# Designing a minibinder against a VapC45 PIN-like domain

The target was a VapC45 PIN-like domain-containing protein from Gemmatimonadota.

Target sequence: MEFFADRNVGTQIFNTILRQAGLTIHAHQDYFPQSADDVDWLPEVAKRGWPIIGPDLKIAKKPLEVAAVMNSGAALFCLSGGSMSAIAQAENFLRCLPNIRLVLERTERPFIARVYKPNRDDLSDTKTTRVKVKLTLEQWEARNRFGI

Starting binder sequence: HPPPLTPAEDRQQMRDIREGFRDLKRQFGGGMSPRRILQLIAIMLAHNEPVEDEPARRQNQRDLEAFQAEVEAALAQ

In silico complex, binder last:
Amino acid sequence: MEFFADRNVGTQIFNTILRQAGLTIHAHQDYFPQSADDVDWLPEVAKRGWPIIGPDLKIAKKPLEVAAVMNSGAALFCLSGGSMSAIAQAENFLRCLPNIRLVLERTERPFIARVYKPNRDDLSDTKTTRVKVKLTLEQWEARNRFGI
Amino acid sequence: HPPPLTPAEDRQQMRDIREGFRDLKRQFGGGMSPRRILQLIAIMLAHNEPVEDEPARRQNQRDLEAFQAEVEAALAQ
């Protein structure tokens, strides 16, 4: 499986952990200058078909960032828990990978999905959902019909 | 070869290793496999390179090696 890691998540340790688990990770720094605007690099990544791993995105609070993702045609997985270590974020992503695969197989692009952090007491618990699609193409098209 | 880390990137990597060490200690106490812990320690040691923040690097090195020995002893049981 191939993913593109946003510069705000894809540290060397994060990327190394995912790569050692057998994933292909395309790091933002290998393709774009650090200063590249989201509206410029998102369409390029979407054209290559790489789902994106990014920082948490509050859809109700960040309308321009949401529009940049949805207009690009991208599949975005945003990671909740910005205070988690890079190791914890990578391990949680790998735990959620079966659900991430299901979302990729079943959800028409573009979409924004959220990967939830584990509960702190959750080490022995079987999690029913750790990945939820927060914005679908259908919802986005309905929003644009009403002028949003 | 990837380019060398900038000073800001180096400081972020030292923080990532420090925070990762703390998380791994919690995960070890919470039942994460000793074999997985050792894999993650090896990654952290490989990224603990000497640059601007040498006291932080040395502290990371000592803590990771001590923890590695602890986990190896537990695995041997």

Nothing here was measured: every structure and every effect on binding came from computation.

## The helices facing target Ile87 and Thr16

The first mutant changed aspartate 23 to asparagine and leucine 24 to glutamine, and was expected to be a weaker binder than the starting design. Both positions lay in the binder's first helix, where Asp23 had hydrogen-bonded to target Ser85 and Leu24 had rested against target Ile87. The mutant could not be placed reliably on the target. Removing a charge may have weakened the hydrogen bond, and a polar amide would be a poor partner for isoleucine, but the two effects could not be separated.

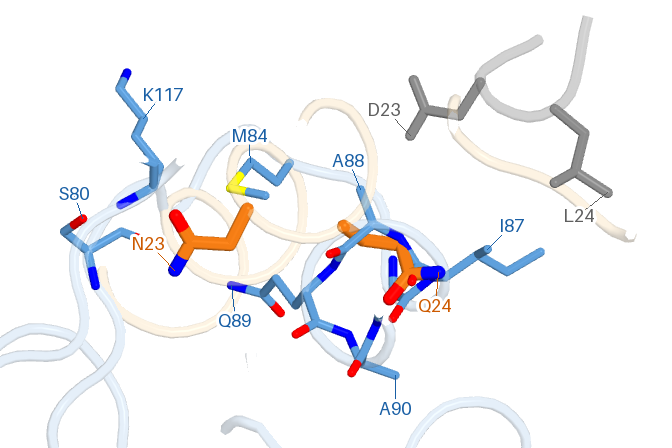
Leucine 24 to glutamine and aspartate 23 to asparagine, laid onto the earlier pose, with old side chains gray, new ones orange and target residues, including Ile87 and Ala88, blue. Throughout, dashed lines are the polar contacts of just the one model drawn; some don't hold up in repeat predictions, and the text doesn't count them.

In the second helix, isoleucine 43 to asparagine together with histidine 47 to glutamate lowered the predicted affinity. Ile43 had lain across target Thr16, Ile17 and Gln20, while His47 had covered target Gln12, Ile13 and Thr16 and hydrogen-bonded to the threonine. No dependable pose emerged, plausibly because an amide and a carboxylate suited this partly hydrophobic surface badly.

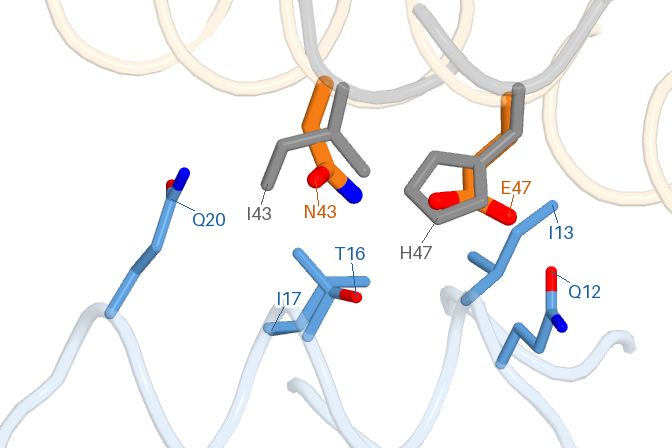
Isoleucine 43 to asparagine and histidine 47 to glutamate, overlaid on the earlier pose beside target Gln12, Ile13, Thr16, Ile17 and Gln20.

On its own, histidine 47 to glutamine scored below the starting design, which remained the running best. Again the binding mode was uncertain. Glutamine can form hydrogen bonds too, so I inferred that the flat ring of histidine mattered, combining its bond to target Thr16 with cover for Gln12 and Ile13.

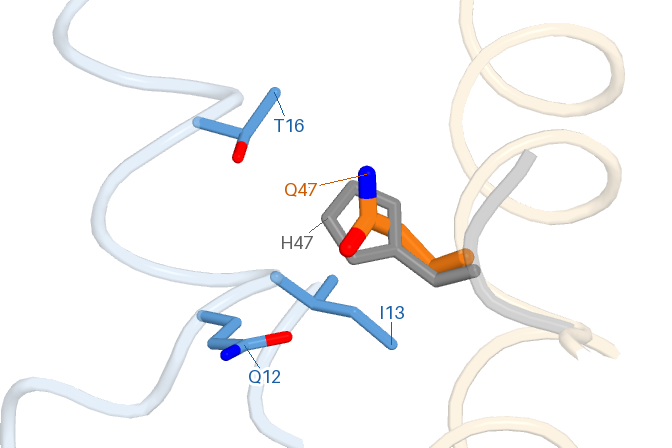
Histidine 47 to glutamine, overlaid on the earlier pose near target Gln12, Ile13 and Thr16.

## The N-terminal loop and the contact with target Leu123

Leucine 5 to isoleucine, paired with glutamate 19 to aspartate, increased the predicted affinity greatly. Position 5, in the binder's N-terminal loop, only grazed target Gln12 before and after, and position 19, in the first helix, stayed just as loosely associated with target Ser85. The new contacts were elsewhere, as binder Gln27 and Met32 settled against target Leu123. That packing may have helped, though the local contacts did not explain how either replacement brought it about. This mutant became the running best, and both replacements were carried forward.

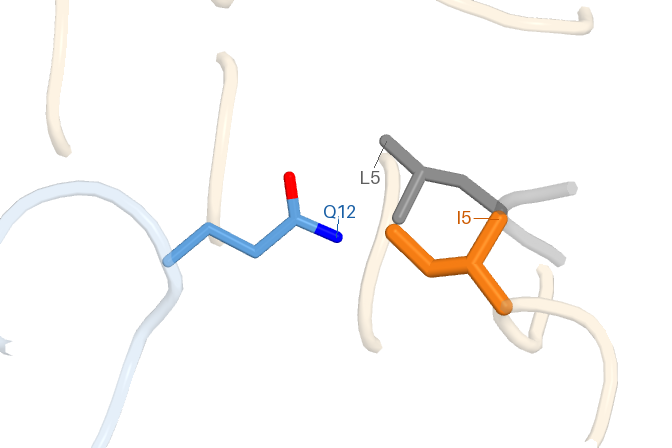
Leucine 5 to isoleucine, with target Gln12.

Predicted affinity decreased with glutamine 27 to methionine and isoleucine 43 to leucine. Besides touching target Leu123, Gln27 had hydrogen-bonded to the backbone of target Asp121 and Leu123. Methionine, which lacks the amide, lay against target Ala88 instead. Leu43 kept target Thr16 and Ile17 but traded Gln20 for Ile13, and binder His47 lost its hydrogen bond to Thr16. Binder Asp23 made extra contacts with target Ser85 and Ala88, apparently too little to make up for the lost bonds.

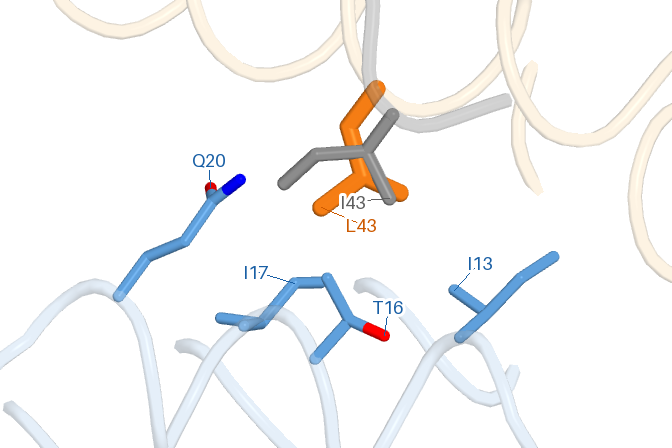
Isoleucine 43 to leucine among target Ile13, Thr16, Ile17 and Gln20.

A mutant carrying glutamine 13 to glutamate and glutamine 27 to valine was predicted to be a weaker binder than the running best. It also adopted a different pose. Position 13, in the first helix, left target Gln12 to form a salt bridge with target Lys61, and Val27 met target Leu64 rather than the loop around Leu123. Each pairing was chemically sensible, but they belonged to another arrangement and were not additions to the existing interface.

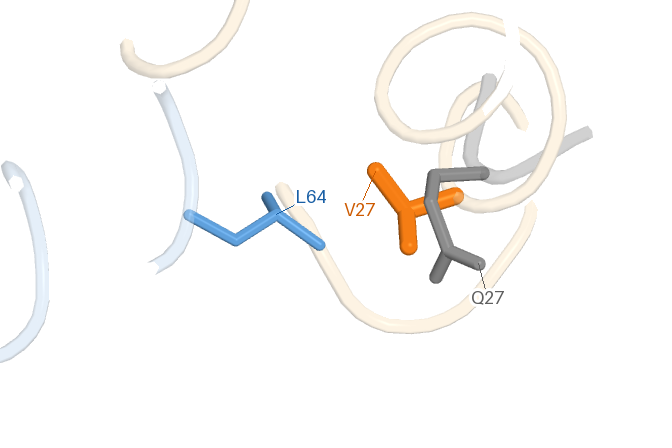
Glutamine 27 to valine near target Leu64, with the old binder laid onto the new pose.

Glutamine 13 to leucine with aspartate 23 to tyrosine was predicted to be strongly deleterious. Gln13 had sat against target Gln12 and Asp23 had bonded to target Ser85, whereas the mutant had no well-defined position on the target. A bulky ring may have fitted poorly where a short carboxylate met the serine, although leucine beside a polar partner could also have contributed.

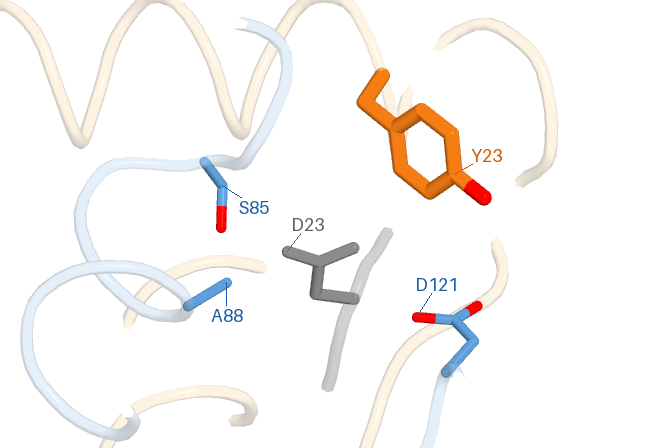
Aspartate 23 to tyrosine, overlaid on the earlier pose with target Ser85, Ala88 and Asp121.

## The hydrophobic patch around target Ile87

With glutamine 13 to phenylalanine and leucine 40 to methionine, predicted affinity was far lower. Leu40, in the second helix, had nestled among target Ile17, Ile87 and Glu91, and Gln13 had contacted target Gln12. The modelling did not settle on a complex. Flexible methionine may have filled the site less well than branched leucine, or the ring at position 13 may have been the obstacle.

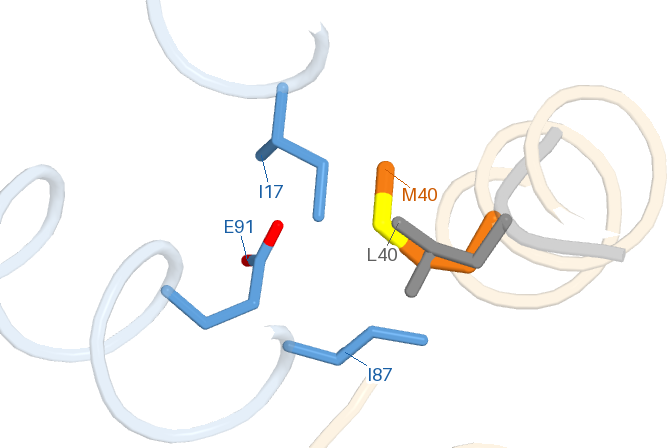
Leucine 40 to methionine, with target Ile17, Ile87 and Glu91.

The single replacement of methionine 44 to valine scored far below the running best. Met44 had extended from the second helix to target Ile87, and the valine mutant gave no trustworthy pose. Valine is hydrophobic but short, so it probably could not reach as far, and its branching close to the backbone is also less favorable in a helix.

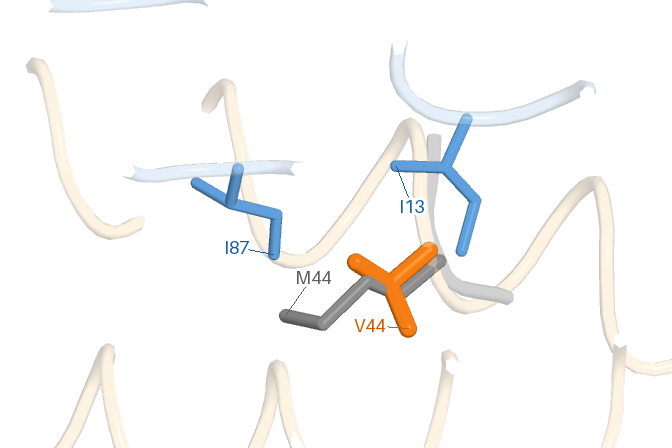
Methionine 44 to valine beside target Ile13 and Ile87.

Changing only leucine 24 to tyrosine produced what was expected to be a much weaker binder. Leu24 had met target Ile87 from the first helix, and with tyrosine the pose became uncertain. The site seemed to suit a compact, nonpolar side chain better than a large ring bearing a hydroxyl.

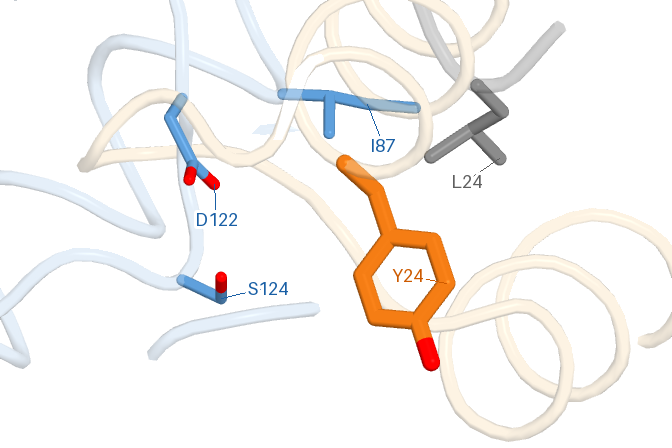
Leucine 24 to tyrosine, overlaid on the earlier pose with target Ile87, Asp122 and Ser124.

When leucine 24 to methionine was combined with leucine 40 to glutamate, predicted affinity decreased sharply. Both leucines had contacted target Ile87, and no credible placement was found without them. Glutamate at position 40 would have put a negative charge against two target isoleucines and close to target Glu91. That was the more obvious liability, though methionine at position 24 was never tested alone.

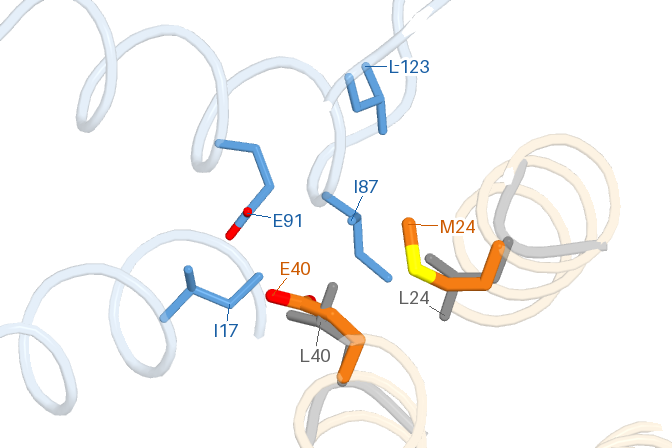
Leucine 40 to glutamate and leucine 24 to methionine, overlaid on the earlier pose with target Ile17, Ile87, Glu91 and Leu123.

## Along the first helix

Aspartate 16 to leucine plus glutamine 27 to arginine was predicted to be about neutral, and the running best stayed as it was. Asp16 had hydrogen-bonded to target Thr11 and touched target Ala86, while leucine simply leaned on Thr11. Arg27 gave up the backbone bonds and only brushed target Ala88 and Leu123. Binder Met32 also came away from Leu123, although binder Asp23 gained packing with target Ser85. The contacts did not explain why these losses cost so little, but Gln27 was evidently dispensable in this combination.

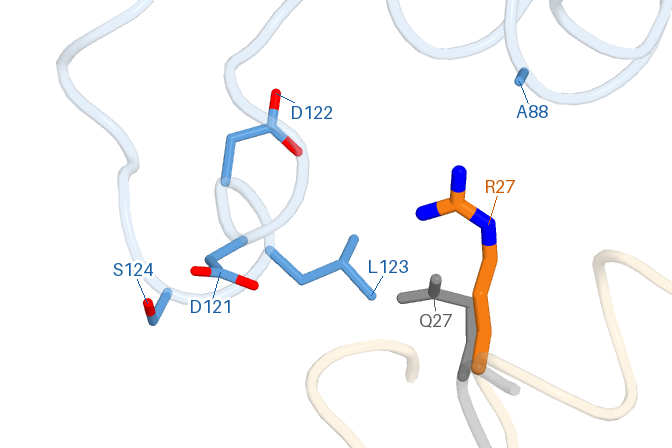
Glutamine 27 to arginine, with target Ala88 and the loop from Asp121 to Ser124.

Aspartate 16 to threonine, made with isoleucine 43 to phenylalanine, gave a much lower predicted affinity. The earlier contacts of position 16 with target Thr11 and Ala86, and of position 43 with target Thr16, Ile17 and Gln20, gave way to an unresolved pose. Since position 16 had just accommodated leucine, I suspected crowding by the phenylalanine, although threonine could also have unsettled the helix.

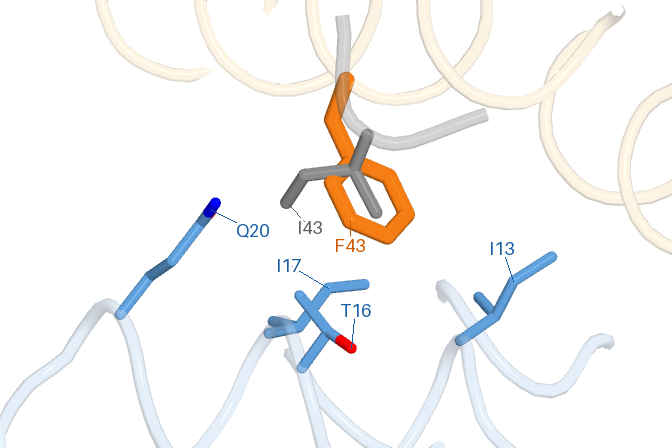
Isoleucine 43 to phenylalanine against target Ile13, Thr16, Ile17 and Gln20.

The mutant with glycine 20 to tyrosine and arginine 26 to glutamine scored well below the running best, a large loss. Gly20 had been just within reach of target Ser85 and Ile87, and tyrosine made real contact with Ile87 and Ala88. Position 26 had no persistent partner in either form. Binder Asp16 gained contact with target Ser85, as did binder Ile43 with target Ile13. However, the binder lost the bond from Asp23 to Ser85, the packing of Leu24 against Ile87 and that of Gln27 against Leu123. The ring may have wedged this stretch of helix away from the target.

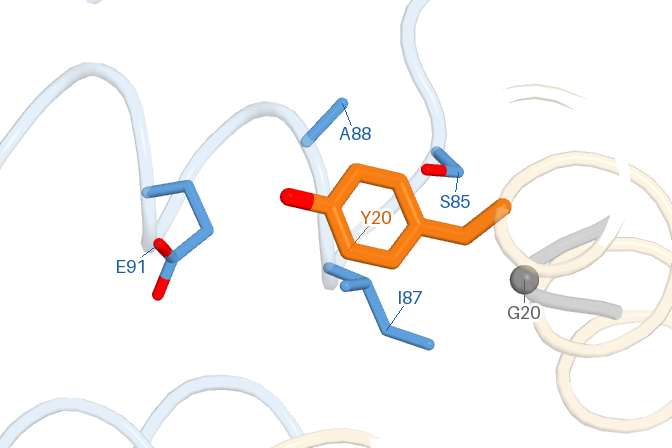
Glycine 20 to tyrosine, with target Ser85, Ile87, Ala88 and Glu91.

Glycine 20 to glutamate and glutamine 27 to asparagine were together predicted to be highly deleterious. The complex could not be modelled with any certainty. Glutamate would have brought both bulk and charge next to target Ile87, and asparagine may have been too short to reach the backbone of target Asp121 and Leu123.

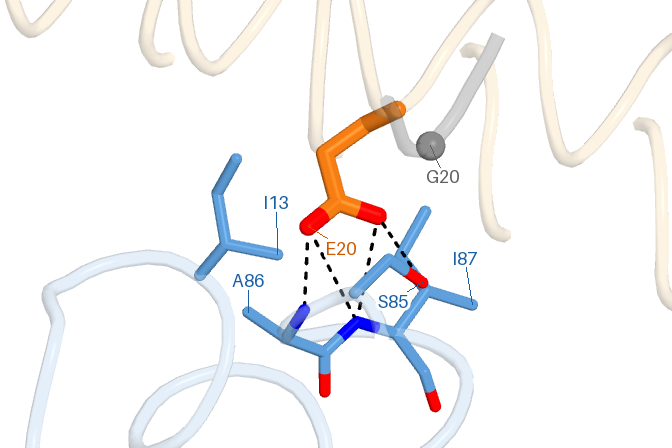
Glycine 20 to glutamate near target Ile13, Ser85, Ala86 and Ile87.

Predicted affinity was essentially unchanged by proline 2 to asparagine with aspartate 16 to arginine, and neither was kept. Position 2, in the N-terminal loop, remained at the fringe of target Asp30. Arg16 lay against target Thr11, without the aspartate's hydrogen bond or its contact with target Ala86. Tolerance of a charge reversal suggested that the carboxylate at position 16 mattered little.

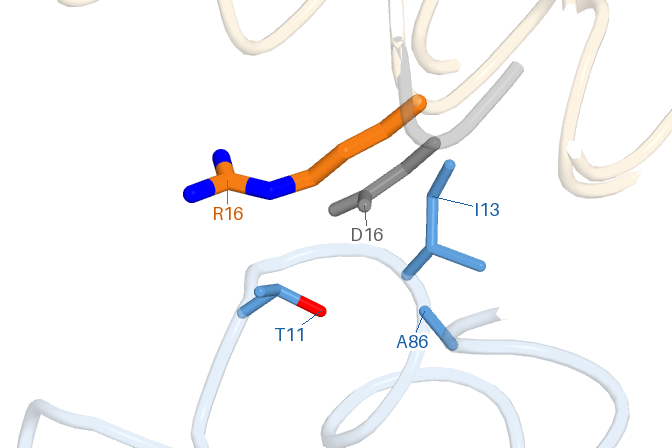
Aspartate 16 to arginine, with target Thr11, Ile13 and Ala86.

With glycine 20 to methionine as its only change, the next mutant was expected to be a far weaker binder. The light contact with target Ser85 and Ile87 was replaced by no clear binding mode at all. Aromatic, acidic and flexible hydrophobic side chains had now all accompanied large losses here, and this isolated replacement pointed to lack of room as the likely common cause.

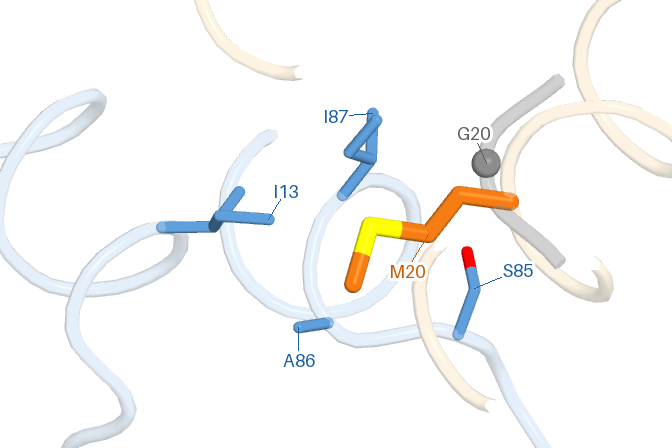
Glycine 20 to methionine beside target Ile13, Ser85, Ala86 and Ile87.

Glutamate 9 to glutamine raised the predicted affinity by a large margin. Near the start of the first helix, Glu9 had made only glancing contact with target Gln29, whereas Gln9 hydrogen-bonded to it. An amide can donate as well as accept a hydrogen bond, which may have allowed the pairing, and removing a negative charge near target Asp30 might also have helped. This mutant became the running best.

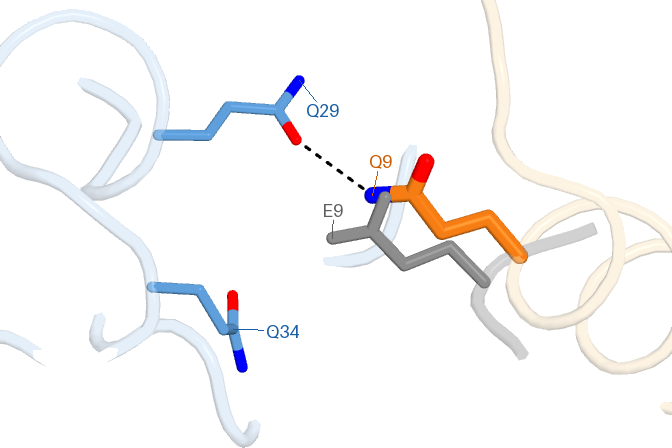
Glutamate 9 to glutamine, with target Gln29 and Gln34.

## The complex as a whole

That last mutant was the best design overall, with a confidently modelled interface and a predicted affinity far higher than at the start. It carried leucine 5 to isoleucine, glutamate 9 to glutamine and glutamate 19 to aspartate. In its model, binder Asp19 rested against target Ser85, binder Ile17 met target Ile13, and binder Arg26 formed a salt bridge with target Asp121.

Final binder sequence: HPPPITPAQDRQQMRDIRDGFRDLKRQFGGGMSPRRILQLIAIMLAHNEPVEDEPARRQNQRDLEAFQAEVEAALAQ

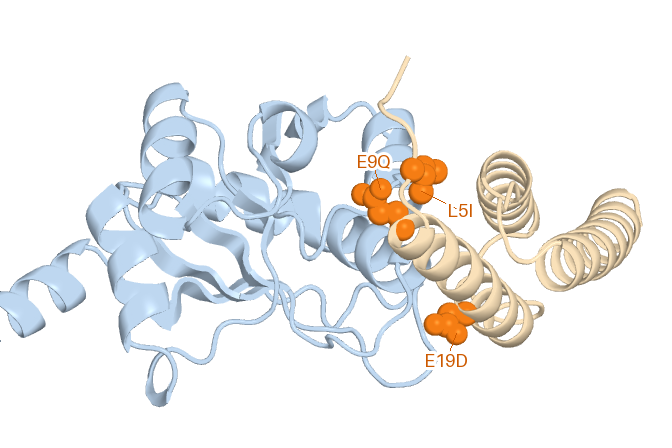
The final complex, with the target pale blue, the binder pale orange and the side chains that differ from the start as orange spheres.

The predictions favored a closely fitted hydrophobic center, with binder Leu24, Leu40 and Met44 around target Ile87 and binder Ile43 across target Thr16, Ile17 and Gln20. Leucine at 24 and methionine at 44 had the most direct support, since positions 40 and 43 were only changed in pairs. Next to this center, the models preferred glycine at binder position 20, where space appeared tight, and histidine at 47, where a ring could both cover and bond to target Thr16.

Around the edge, they favored a neutral amide at binder position 9 for target Gln29, and retained aspartate at 23 for target Ser85. Binder Gln27 and Met32 held the target's Leu123 loop, although one combination did without those contacts, and binder Arg36, which was never varied, paired with target Glu91. Binder positions 2 and 16 appeared more permissive. The changes to avoid, on these predictions, were bulk at position 20, a short side chain at 44, loss of the ring at 47, and aromatic, polar or charged replacements in the hydrophobic center.